# Mutating a nanobody against HypC

The target is the bacterial hydrogenase assembly chaperone HypC: MCIAVPMKILSIENNKAVVELGGITRKARIDLIPDLKVGDYVIVYAGFAIEKVDEKMAKEVQEIFDEIQEYE

The starting nanobody, numbered sequentially along its chain, is: QVQLVETGGGLVQAGGSLRLSCAASGNTANLVLMGWYRQAPGKQRELVAAIFPIGLANYADSVQGRFTISRDNAKNAVYLQMNSLTPEDTAVYFCNAIAALDPYYEEFEQYWGQGTQVTVSS

A model of the two together, with the target as the first chain:
């Protein structure tokens, strides 16, 4: 089972956000979660933010993801 | 083009239940999200519930625990079971479907049903 890695919201325009993980950006719809802000972390599925993730937990998961990339 | 047909609205007493149905027809292959919005007089349309083909569902806080959305992928249909209804739930309920227009999920098209009235009396 794959581990979902939270992506950070860099910008919001209407119902769309730019999200980022490890230097890679993509677009996500934010229609399903009220009150998202720049700097929040979200899980994205099928182009939609589906869950907001606590910043502390998100950074822990991202740290683990970064460590895996270093052992390539 | 996708056509959405809603059924199941009506008048119900507070504490009662209703089940809404929405069937999608036409070019349904790229539908990535189906769900329900509602609009009460004088208020903005708000999300009630939405569901992905894999069964992942999202609910507005105001209906969590009382409403259940489900999906029949073979029929391209979604259902909203509404329990413990209160007068605050009175609204026109709209079926909504969203299709992805590209494999990278950057462009979408949105479809709406005509709406079905739900009225909850005290």
């Amino acid at each position: 089972m794959c581990i979902a890695v939270p992506m950070k919201i860099l910008s919001i325009e209407n119902n769309k956000a730019v999200v980022e993980l490890g230097g890679i950006t993509r677009k996500a719809r934010i229609d399903l979660i009220p009150d998202l802000k720049v700097g929040d972390y979200v899980i994205v599925y099928a182009g939609f933010a589906i869950e907001k993730v606590d910043e502390k937990m998100a950074k822990e998961v991202q740290e683990i993801f970064d460590e895996i990339q270093e052992y390539e | 083009q996708v056509q959405l047909v809603e059924t199941g609205g009506g008048l119900v007493q507070a504490g009662g239940s209703l089940r809404l149905s929405c069937a999608a027809s036409g070019n349904t292959a790229n539908l990535v999200l189906m769900g329900w919005y509602r609009q009460a007089p004088g208020k903005q349309r708000e999300l009630v519930a939405a569901i992905f083909p894999i069964g992942l569902a999202n609910y507005a806080d105001s209906v969590q625990g009382r409403f259940t959305i489900s999906r029949d992928n073979a029929k391209n249909a979604v259902y909203l079971q509404m329990n413990s209804l209160t007068p605050e739930d009175t609204a026109v309920y709209f079926c909504n479907a969203i299709a992805a227009l590209d494999p990278y999920y950057e462009e979408f098209e949105q479809y709406w049903g005509q709406g079905t009235q739900v009225t909850v009396s005290s």

All structures here are modeled, and the effects on binding are estimates that no experiment has tested.

## F to Y at position 52, I to L at position 54

In the binder's CDR2, F52 touches target L32, Y45, A46, F48 and I50, while I54 touches target Y45. How do tyrosine and leucine fare here?

Predicted affinity is far lower, and no reliable pose emerges. A hydroxyl may suit this hydrophobic patch poorly, but neither mutation is isolated. The starting sequence remains the working design, which only an improved mutant replaces.

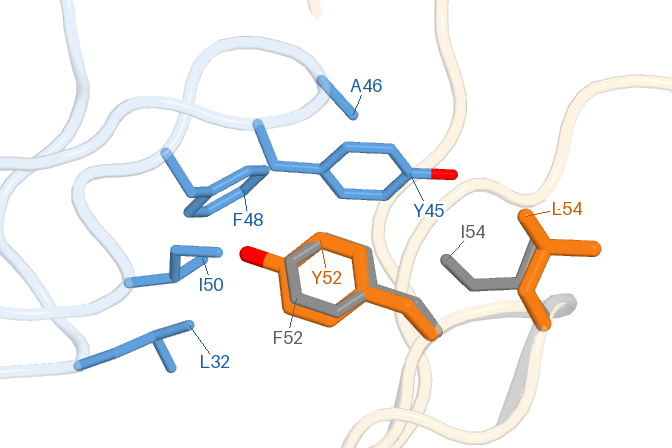
F to Y at position 52 and I to L at position 54 are laid onto the earlier pose near target Y45 and F48, with old side chains gray, new ones orange and target residues blue. In every panel, a dashed line is a polar contact in that particular model; only those that persist from model to model count as bonds in the text.

## E to Q at position 106, F to D at position 108

In CDR3, binder E106 has no steady contact, and F108 rests against target R29 and F48. What follows from moving the negative charge?

Predicted affinity is higher, and this mutant becomes the working design. Q106 touches target R26 and K27, hydrogen-bonding to the K27 backbone, while D108 forms salt bridges with target K16 and R29. Binder V32, N58 and I98 gain contacts, and L56 loosens. Either mutation could drive the gain.

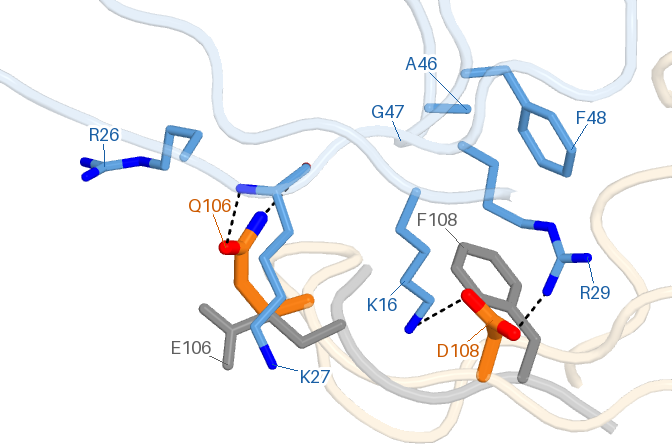
E to Q at position 106 and F to D at position 108 appear with target K16, K27 and R29.

## F to W at position 52, L to N at position 56

Binder F52 covers the hydrophobic patch, while L56 only grazes target Y45 and I50. What do a larger ring and a polar neighbor do?

The mutant has lower predicted affinity. W52 keeps the same partners, but N56 has no steady contact, and binder V32 and I54 lose target F48 and Y45, respectively. The bulkier ring may displace its neighbors, though N56 could contribute.

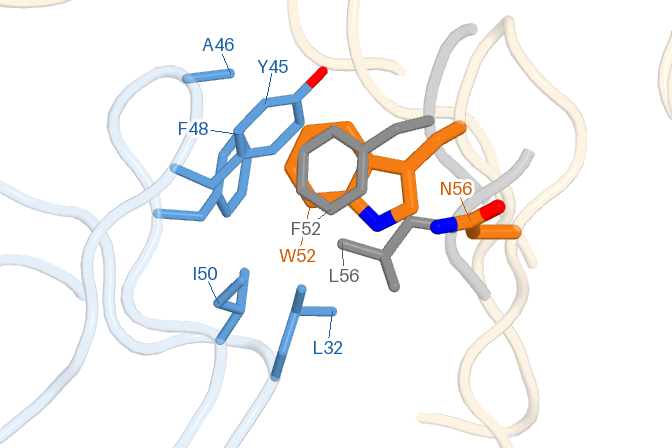
F to W at position 52 and L to N at position 56 appear with target Y45, F48 and I50.

## L to V at position 33

Binder L33, in CDR1, meets target L32 and F48. How does a shorter side chain compare?

Predicted affinity falls. V33 reaches only F48, and binder N58 also loses target L32. Leucine's length probably helps span the patch.

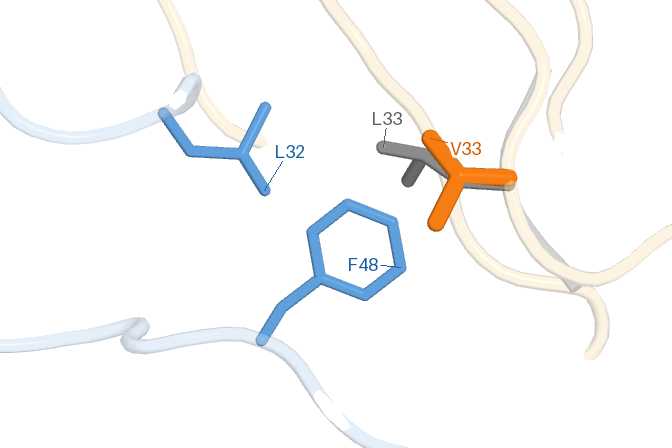
L to V at position 33 appears with target L32 and F48.

## L to N at position 56, Y to L at position 105

Binder L56 skims target Y45 and I50, and Y105 lies against target A46 and G47. What happens when both change?

Predicted affinity drops sharply, with no dependable pose. A flat ring may suit those small target residues better than leucine does, although N56 clouds the comparison.

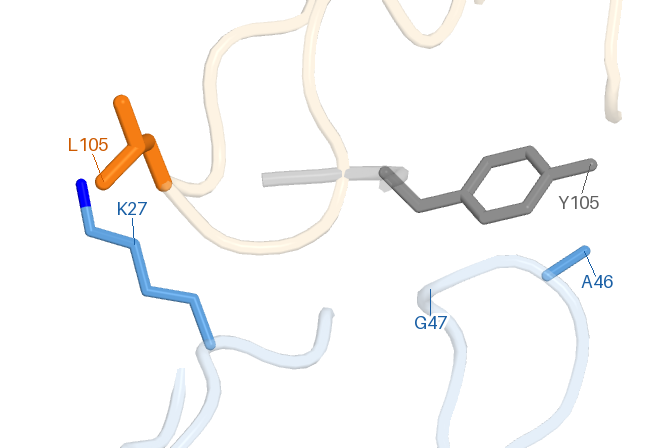
Y to L at position 105 is laid onto the earlier pose near target A46 and G47.

## I to V at position 54, Q to E at position 110

Binder I54 touches target Y45, while Q110 brushes target R29 and D31. What comes of trimming one and charging the other?

Predicted affinity is about the same, so the working design stays. V54 still meets Y45. E110 forms a salt bridge with R29 but sits near the negative D31, so attraction and repulsion may cancel.

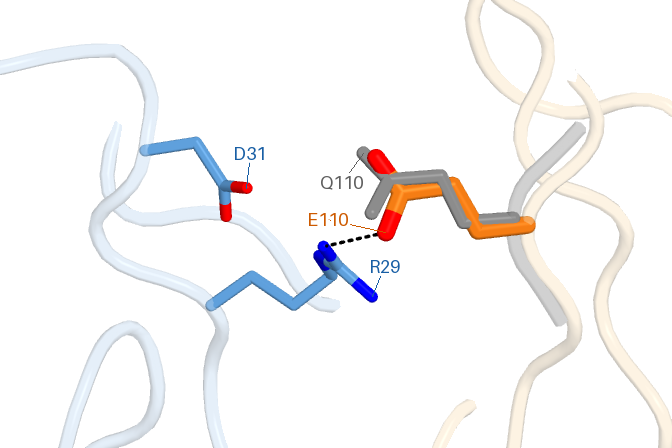
Q to E at position 110 appears with target R29 and D31.

## L to I at position 33, F to Y at position 52

Binder L33 and F52 share target L32 and F48. How do close chemical relatives perform?

The result is much lower predicted affinity and no trustworthy pose. Isoleucine's branch near the backbone or tyrosine's hydroxyl may disturb a close fit.

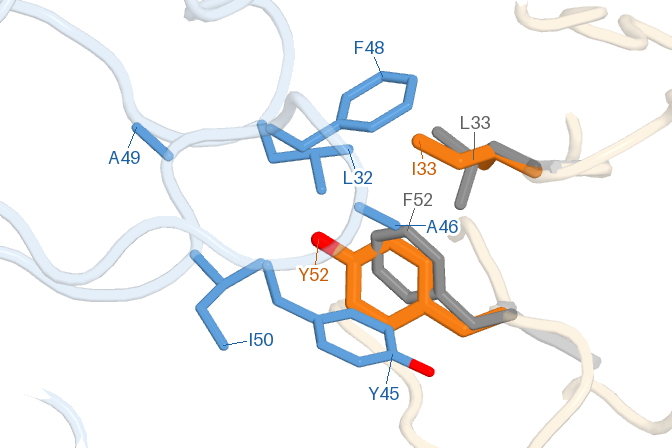
L to I at position 33 and F to Y at position 52 are laid onto the earlier pose near target L32 and F48.

## N to K at position 58

Binder N58, in CDR2, touches target L32. What does a long, positive side chain change?

Predicted affinity barely moves, and the mutation is not kept. K58 hydrogen-bonds to the backbone of target I50 and pairs with target E51, but leaves L32. The polar gains may merely offset that loss and the cost of shedding water.

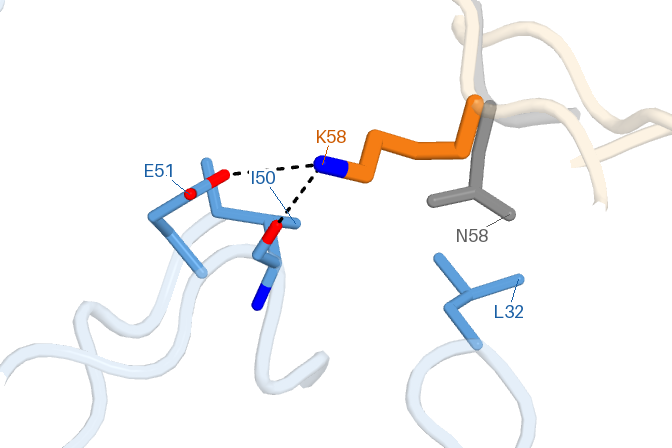
N to K at position 58 appears with target L32, I50 and E51.

## L to I at position 33, D to S at position 108

Binder L33 contacts target L32 and F48, and D108 pairs with target K16 and R29. What is the effect of isoleucine and serine?

Predicted affinity is far lower, and the pose is uncertain. Serine cannot form salt bridges, but I33 also appeared in an earlier mutant without a reliable pose and may be responsible.

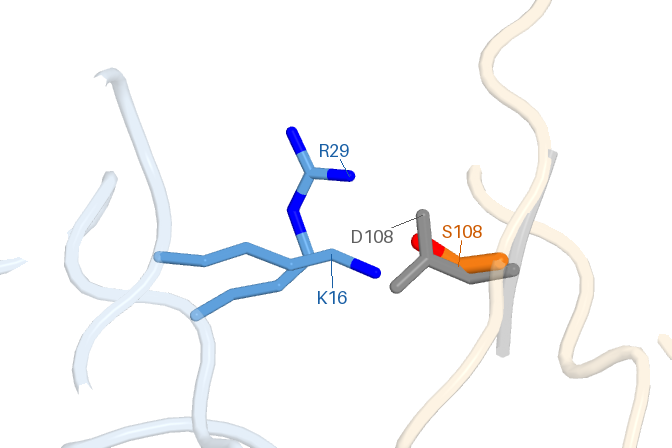
D to S at position 108 is laid onto the earlier pose near target K16 and R29.

## L to I at position 33, F to R at position 52

Binder L33 and F52 both cover target L32 and F48. How does this pair respond to a new branch and a charge?

No convincing pose forms, and predicted affinity is much lower. Burying arginine among hydrophobic residues is probably costly, though I33 again prevents a clean attribution.

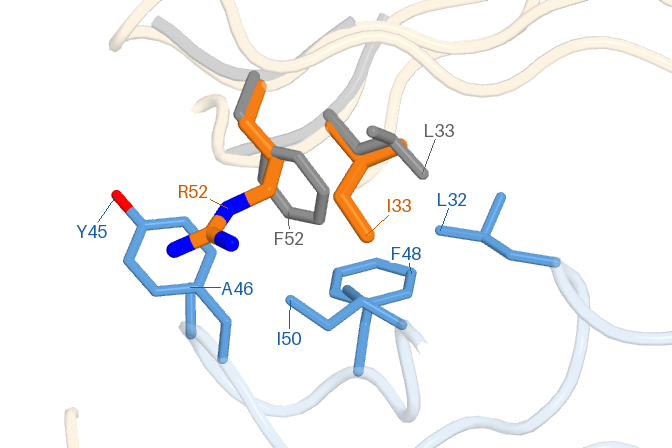
L to I at position 33 and F to R at position 52 are laid onto the earlier pose near target L32 and F48.

## F to L at position 52, L to T at position 56

Binder F52 spans the patch from target L32 to I50, with L56 at its edge. How do smaller residues compare?

Predicted affinity declines. L52 retains only target L32 and F48, T56 has no steady partner, and binder L47 loses target L32. Leucine seems to cover too little surface, though T56 may share the cost.

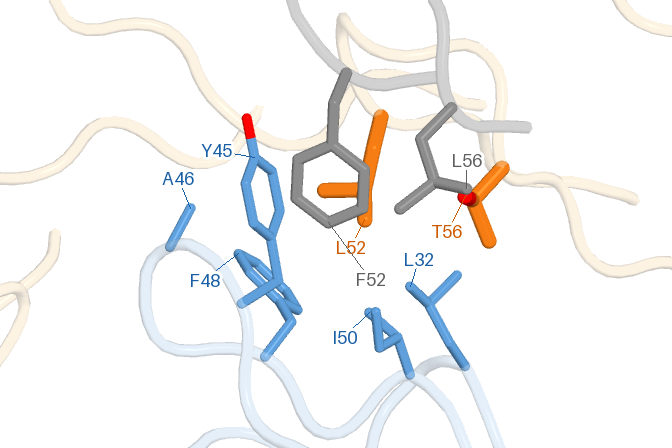
F to L at position 52 and L to T at position 56 appear with target L32, Y45 and F48.

## I to L at position 98, Y to H at position 105

In CDR3, binder I98 touches target R29 and F48, and Y105 touches target A46 and G47. What do leucine and histidine bring?

They bring far lower predicted affinity. L98 keeps its partners, but H105 disengages, and binder Q106 and E107 lose their hydrogen bond and salt bridge to target K27. This suggests that Y105 helps position the loop.

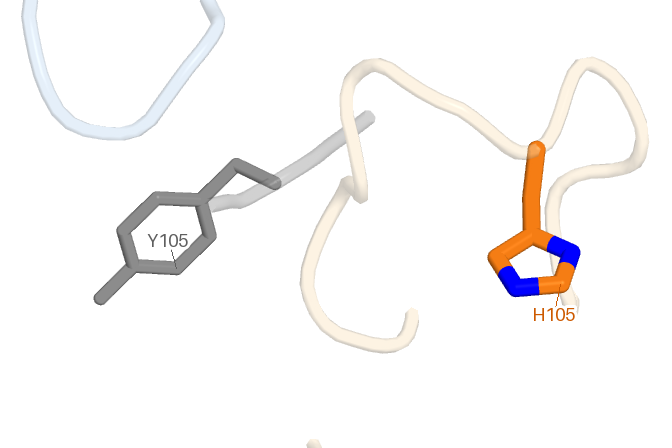
Y to H at position 105 is shown with the old binder laid onto the new pose and no target residue close enough to draw.

## D to W at position 108

Binder D108 forms salt bridges with target K16 and R29. What happens with a large, uncharged ring?

Predicted affinity is essentially unchanged, and D108 stays. W108 lies against target K16, K27, A28, R29 and G47, and binder Q106 adds a backbone hydrogen bond to K27. Broad packing can apparently substitute for charge pairing here.

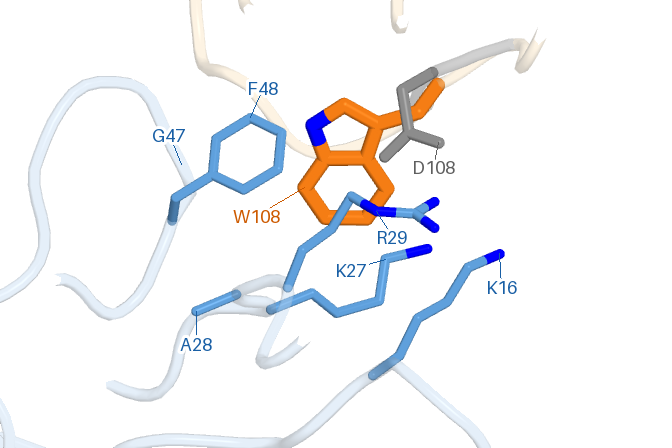
D to W at position 108 appears with target K16, K27 and R29.

## N to F at position 58

Binder N58 touches only target L32. How does phenylalanine compare?

Predicted affinity rises, making this the working design. F58 contacts target L32, I33 and I50. The ring likely buries hydrophobic surface that asparagine and lysine cover less well.

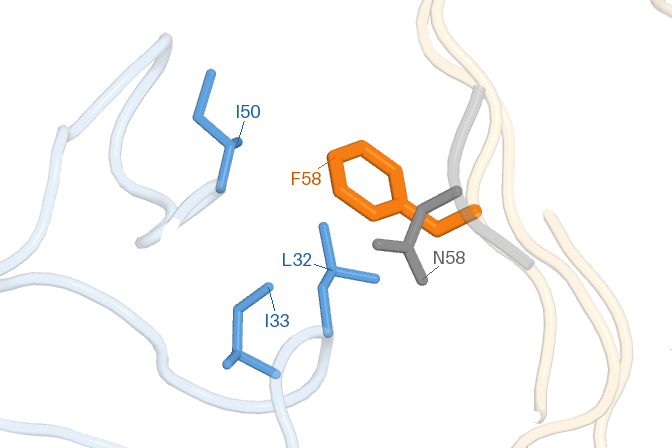
N to F at position 58 appears with target L32, I33 and I50.

## F to L at position 58, Y to R at position 105

Binder F58 meets target L32, I33 and I50, while Y105 meets target A46 and G47. What follows when both rings are replaced?

Predicted affinity is far lower. L58 loses target I33, and R105 finds no steady partner. Binder F52 loses target L32, I98 loses target R29, and E107 loses target K27. Both mutations may weaken the packing.

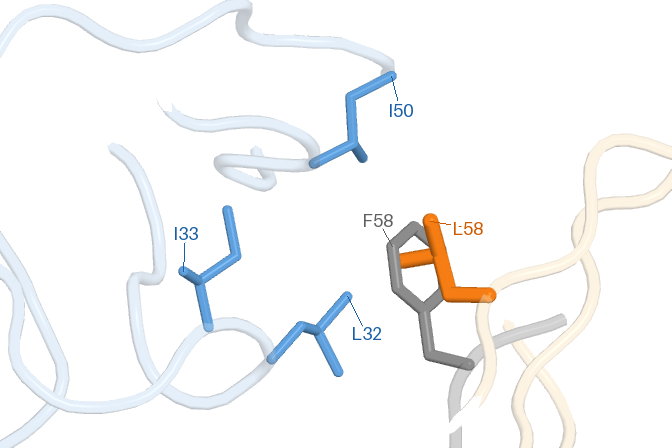
F to L at position 58 appears with target L32, I33 and I50.

## F to V at position 52

Binder F52 contacts target L32, Y45, A46, F48 and I50. What does valine alone do here?

It lowers predicted affinity greatly. V52 keeps only Y45, and new contacts from binder V32 to target A46 and binder L56 to target I50 do not compensate. This isolated mutation supports F52 as an anchor.

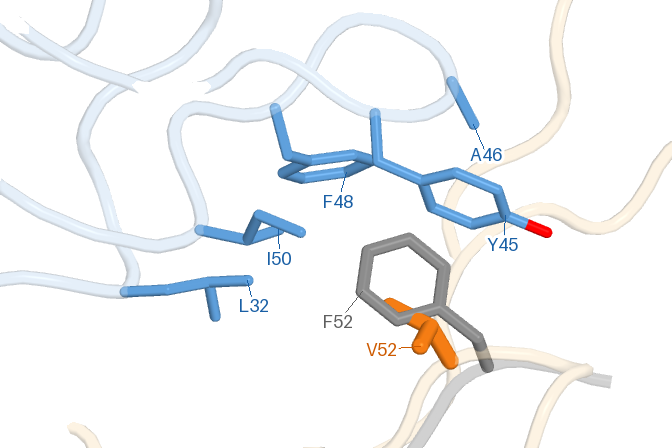
F to V at position 52 appears with target L32, Y45, A46, F48 and I50.

## F to L at position 58, I to Y at position 98

Binder F58 touches target L32, I33 and I50, and I98 touches target R29 and F48. What if one loses a ring and the other gains one?

Predicted affinity is lower, although Y98 keeps its partners and hydrogen-bonds to target D31, and binder E107 pairs with target K16. L58 loses target I33, and binder V32 loses target F48. Reduced packing may outweigh the polar gains.

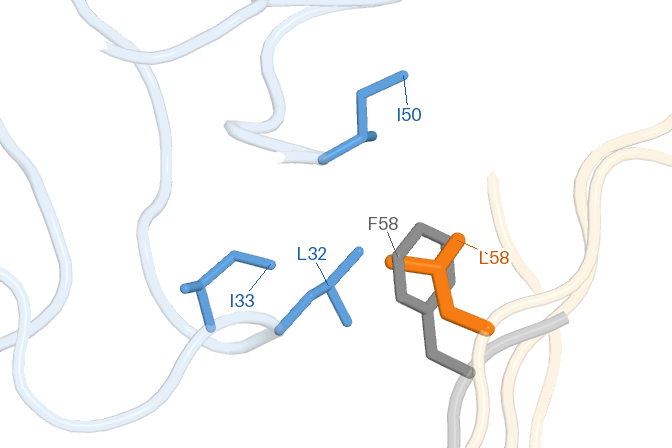
F to L at position 58 appears with target L32, I33 and I50.

## I to F at position 98, D to F at position 108

Binder I98 contacts target R29 and F48, while D108 pairs with target K16 and R29. How does phenylalanine fare at both positions?

Higher predicted affinity makes this the working design. Both rings meet R29 and F48, and the restored F108 also reaches target G47. Binder V32 and Y105 lose target F48 and G47, respectively. Aromatic packing against arginine and phenylalanine may outweigh the lost salt bridges, but neither mutation is isolated.

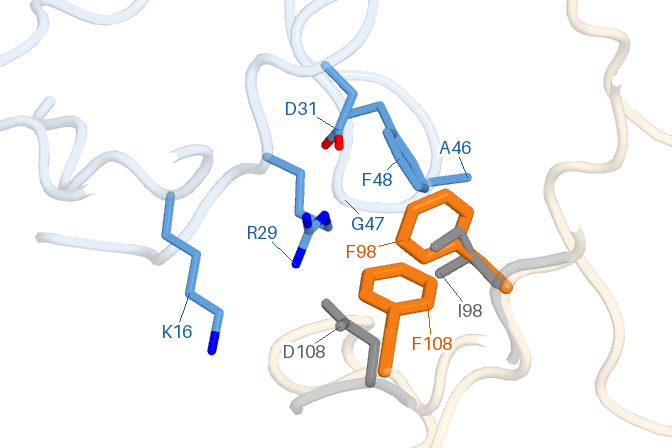
I to F at position 98 and D to F at position 108 appear with target R29, G47 and F48.

## Y to W at position 105, Q to G at position 106

Binder Y105 touches target A46, and Q106 hydrogen-bonds to the backbone of target K27. What do a bigger ring and a flexible neighbor change?

Predicted affinity stays about level, and neither mutation is kept. W105 shifts to target T25, R26 and K27, while G106 makes only glancing contacts. Binder Y104 gains hydrogen bonds to the T25 and K27 backbones, but E107 loses its salt bridge to K27. The loop seems to trade comparable interactions.

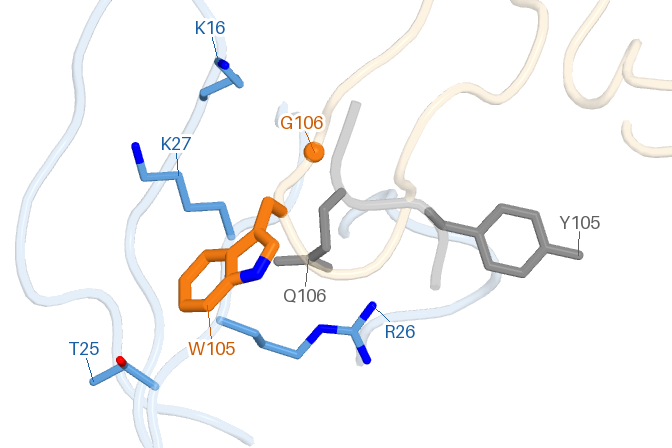
Y to W at position 105 and Q to G at position 106 appear near target T25, R26 and K27, with the old binder laid onto the new pose.

## What HypC wants from a binder

The best design carries N to F at position 58, I to F at position 98 and E to Q at position 106, and its predicted affinity is far higher than at the start: QVQLVETGGGLVQAGGSLRLSCAASGNTANLVLMGWYRQAPGKQRELVAAIFPIGLAFYADSVQGRFTISRDNAKNAVYLQMNSLTPEDTAVYFCNAFAALDPYYQEFEQYWGQGTQVTVSS

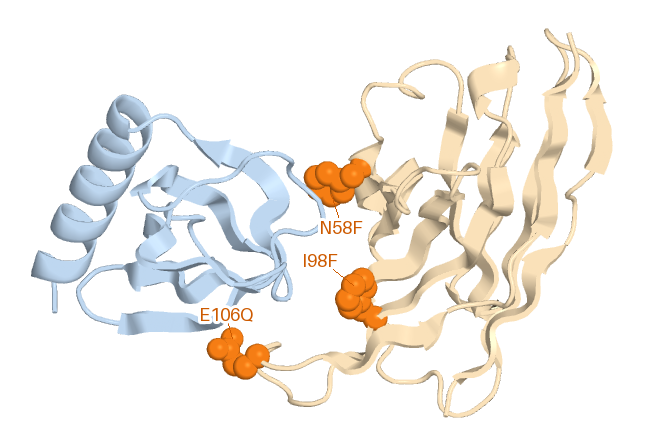
The final complex shows the target in pale blue, the binder in pale orange and the side chains that differ from the start as orange spheres.

The predictions favor hydrophobic coverage of target L32, Y45, A46, F48 and I50. Binder F52 anchors this patch, helped by L33, F58, L47 and I54. Against target R29 and F48, they favor binder F98 and F108 together, although position 108 also accommodates aspartate or tryptophan. A large aromatic at binder position 105 appears to support CDR3, where Q106 and E107 engage target K27 through a hydrogen bond and a salt bridge.

The predictions argue against shrinking binder L33 or F52. Every mutant that replaces F52, carries I33, makes position 56 polar, or puts leucine, histidine or arginine at 105 has lower predicted affinity, though most combine mutations. New salt bridges from binder positions 58 and 110 bring no clear predicted gain.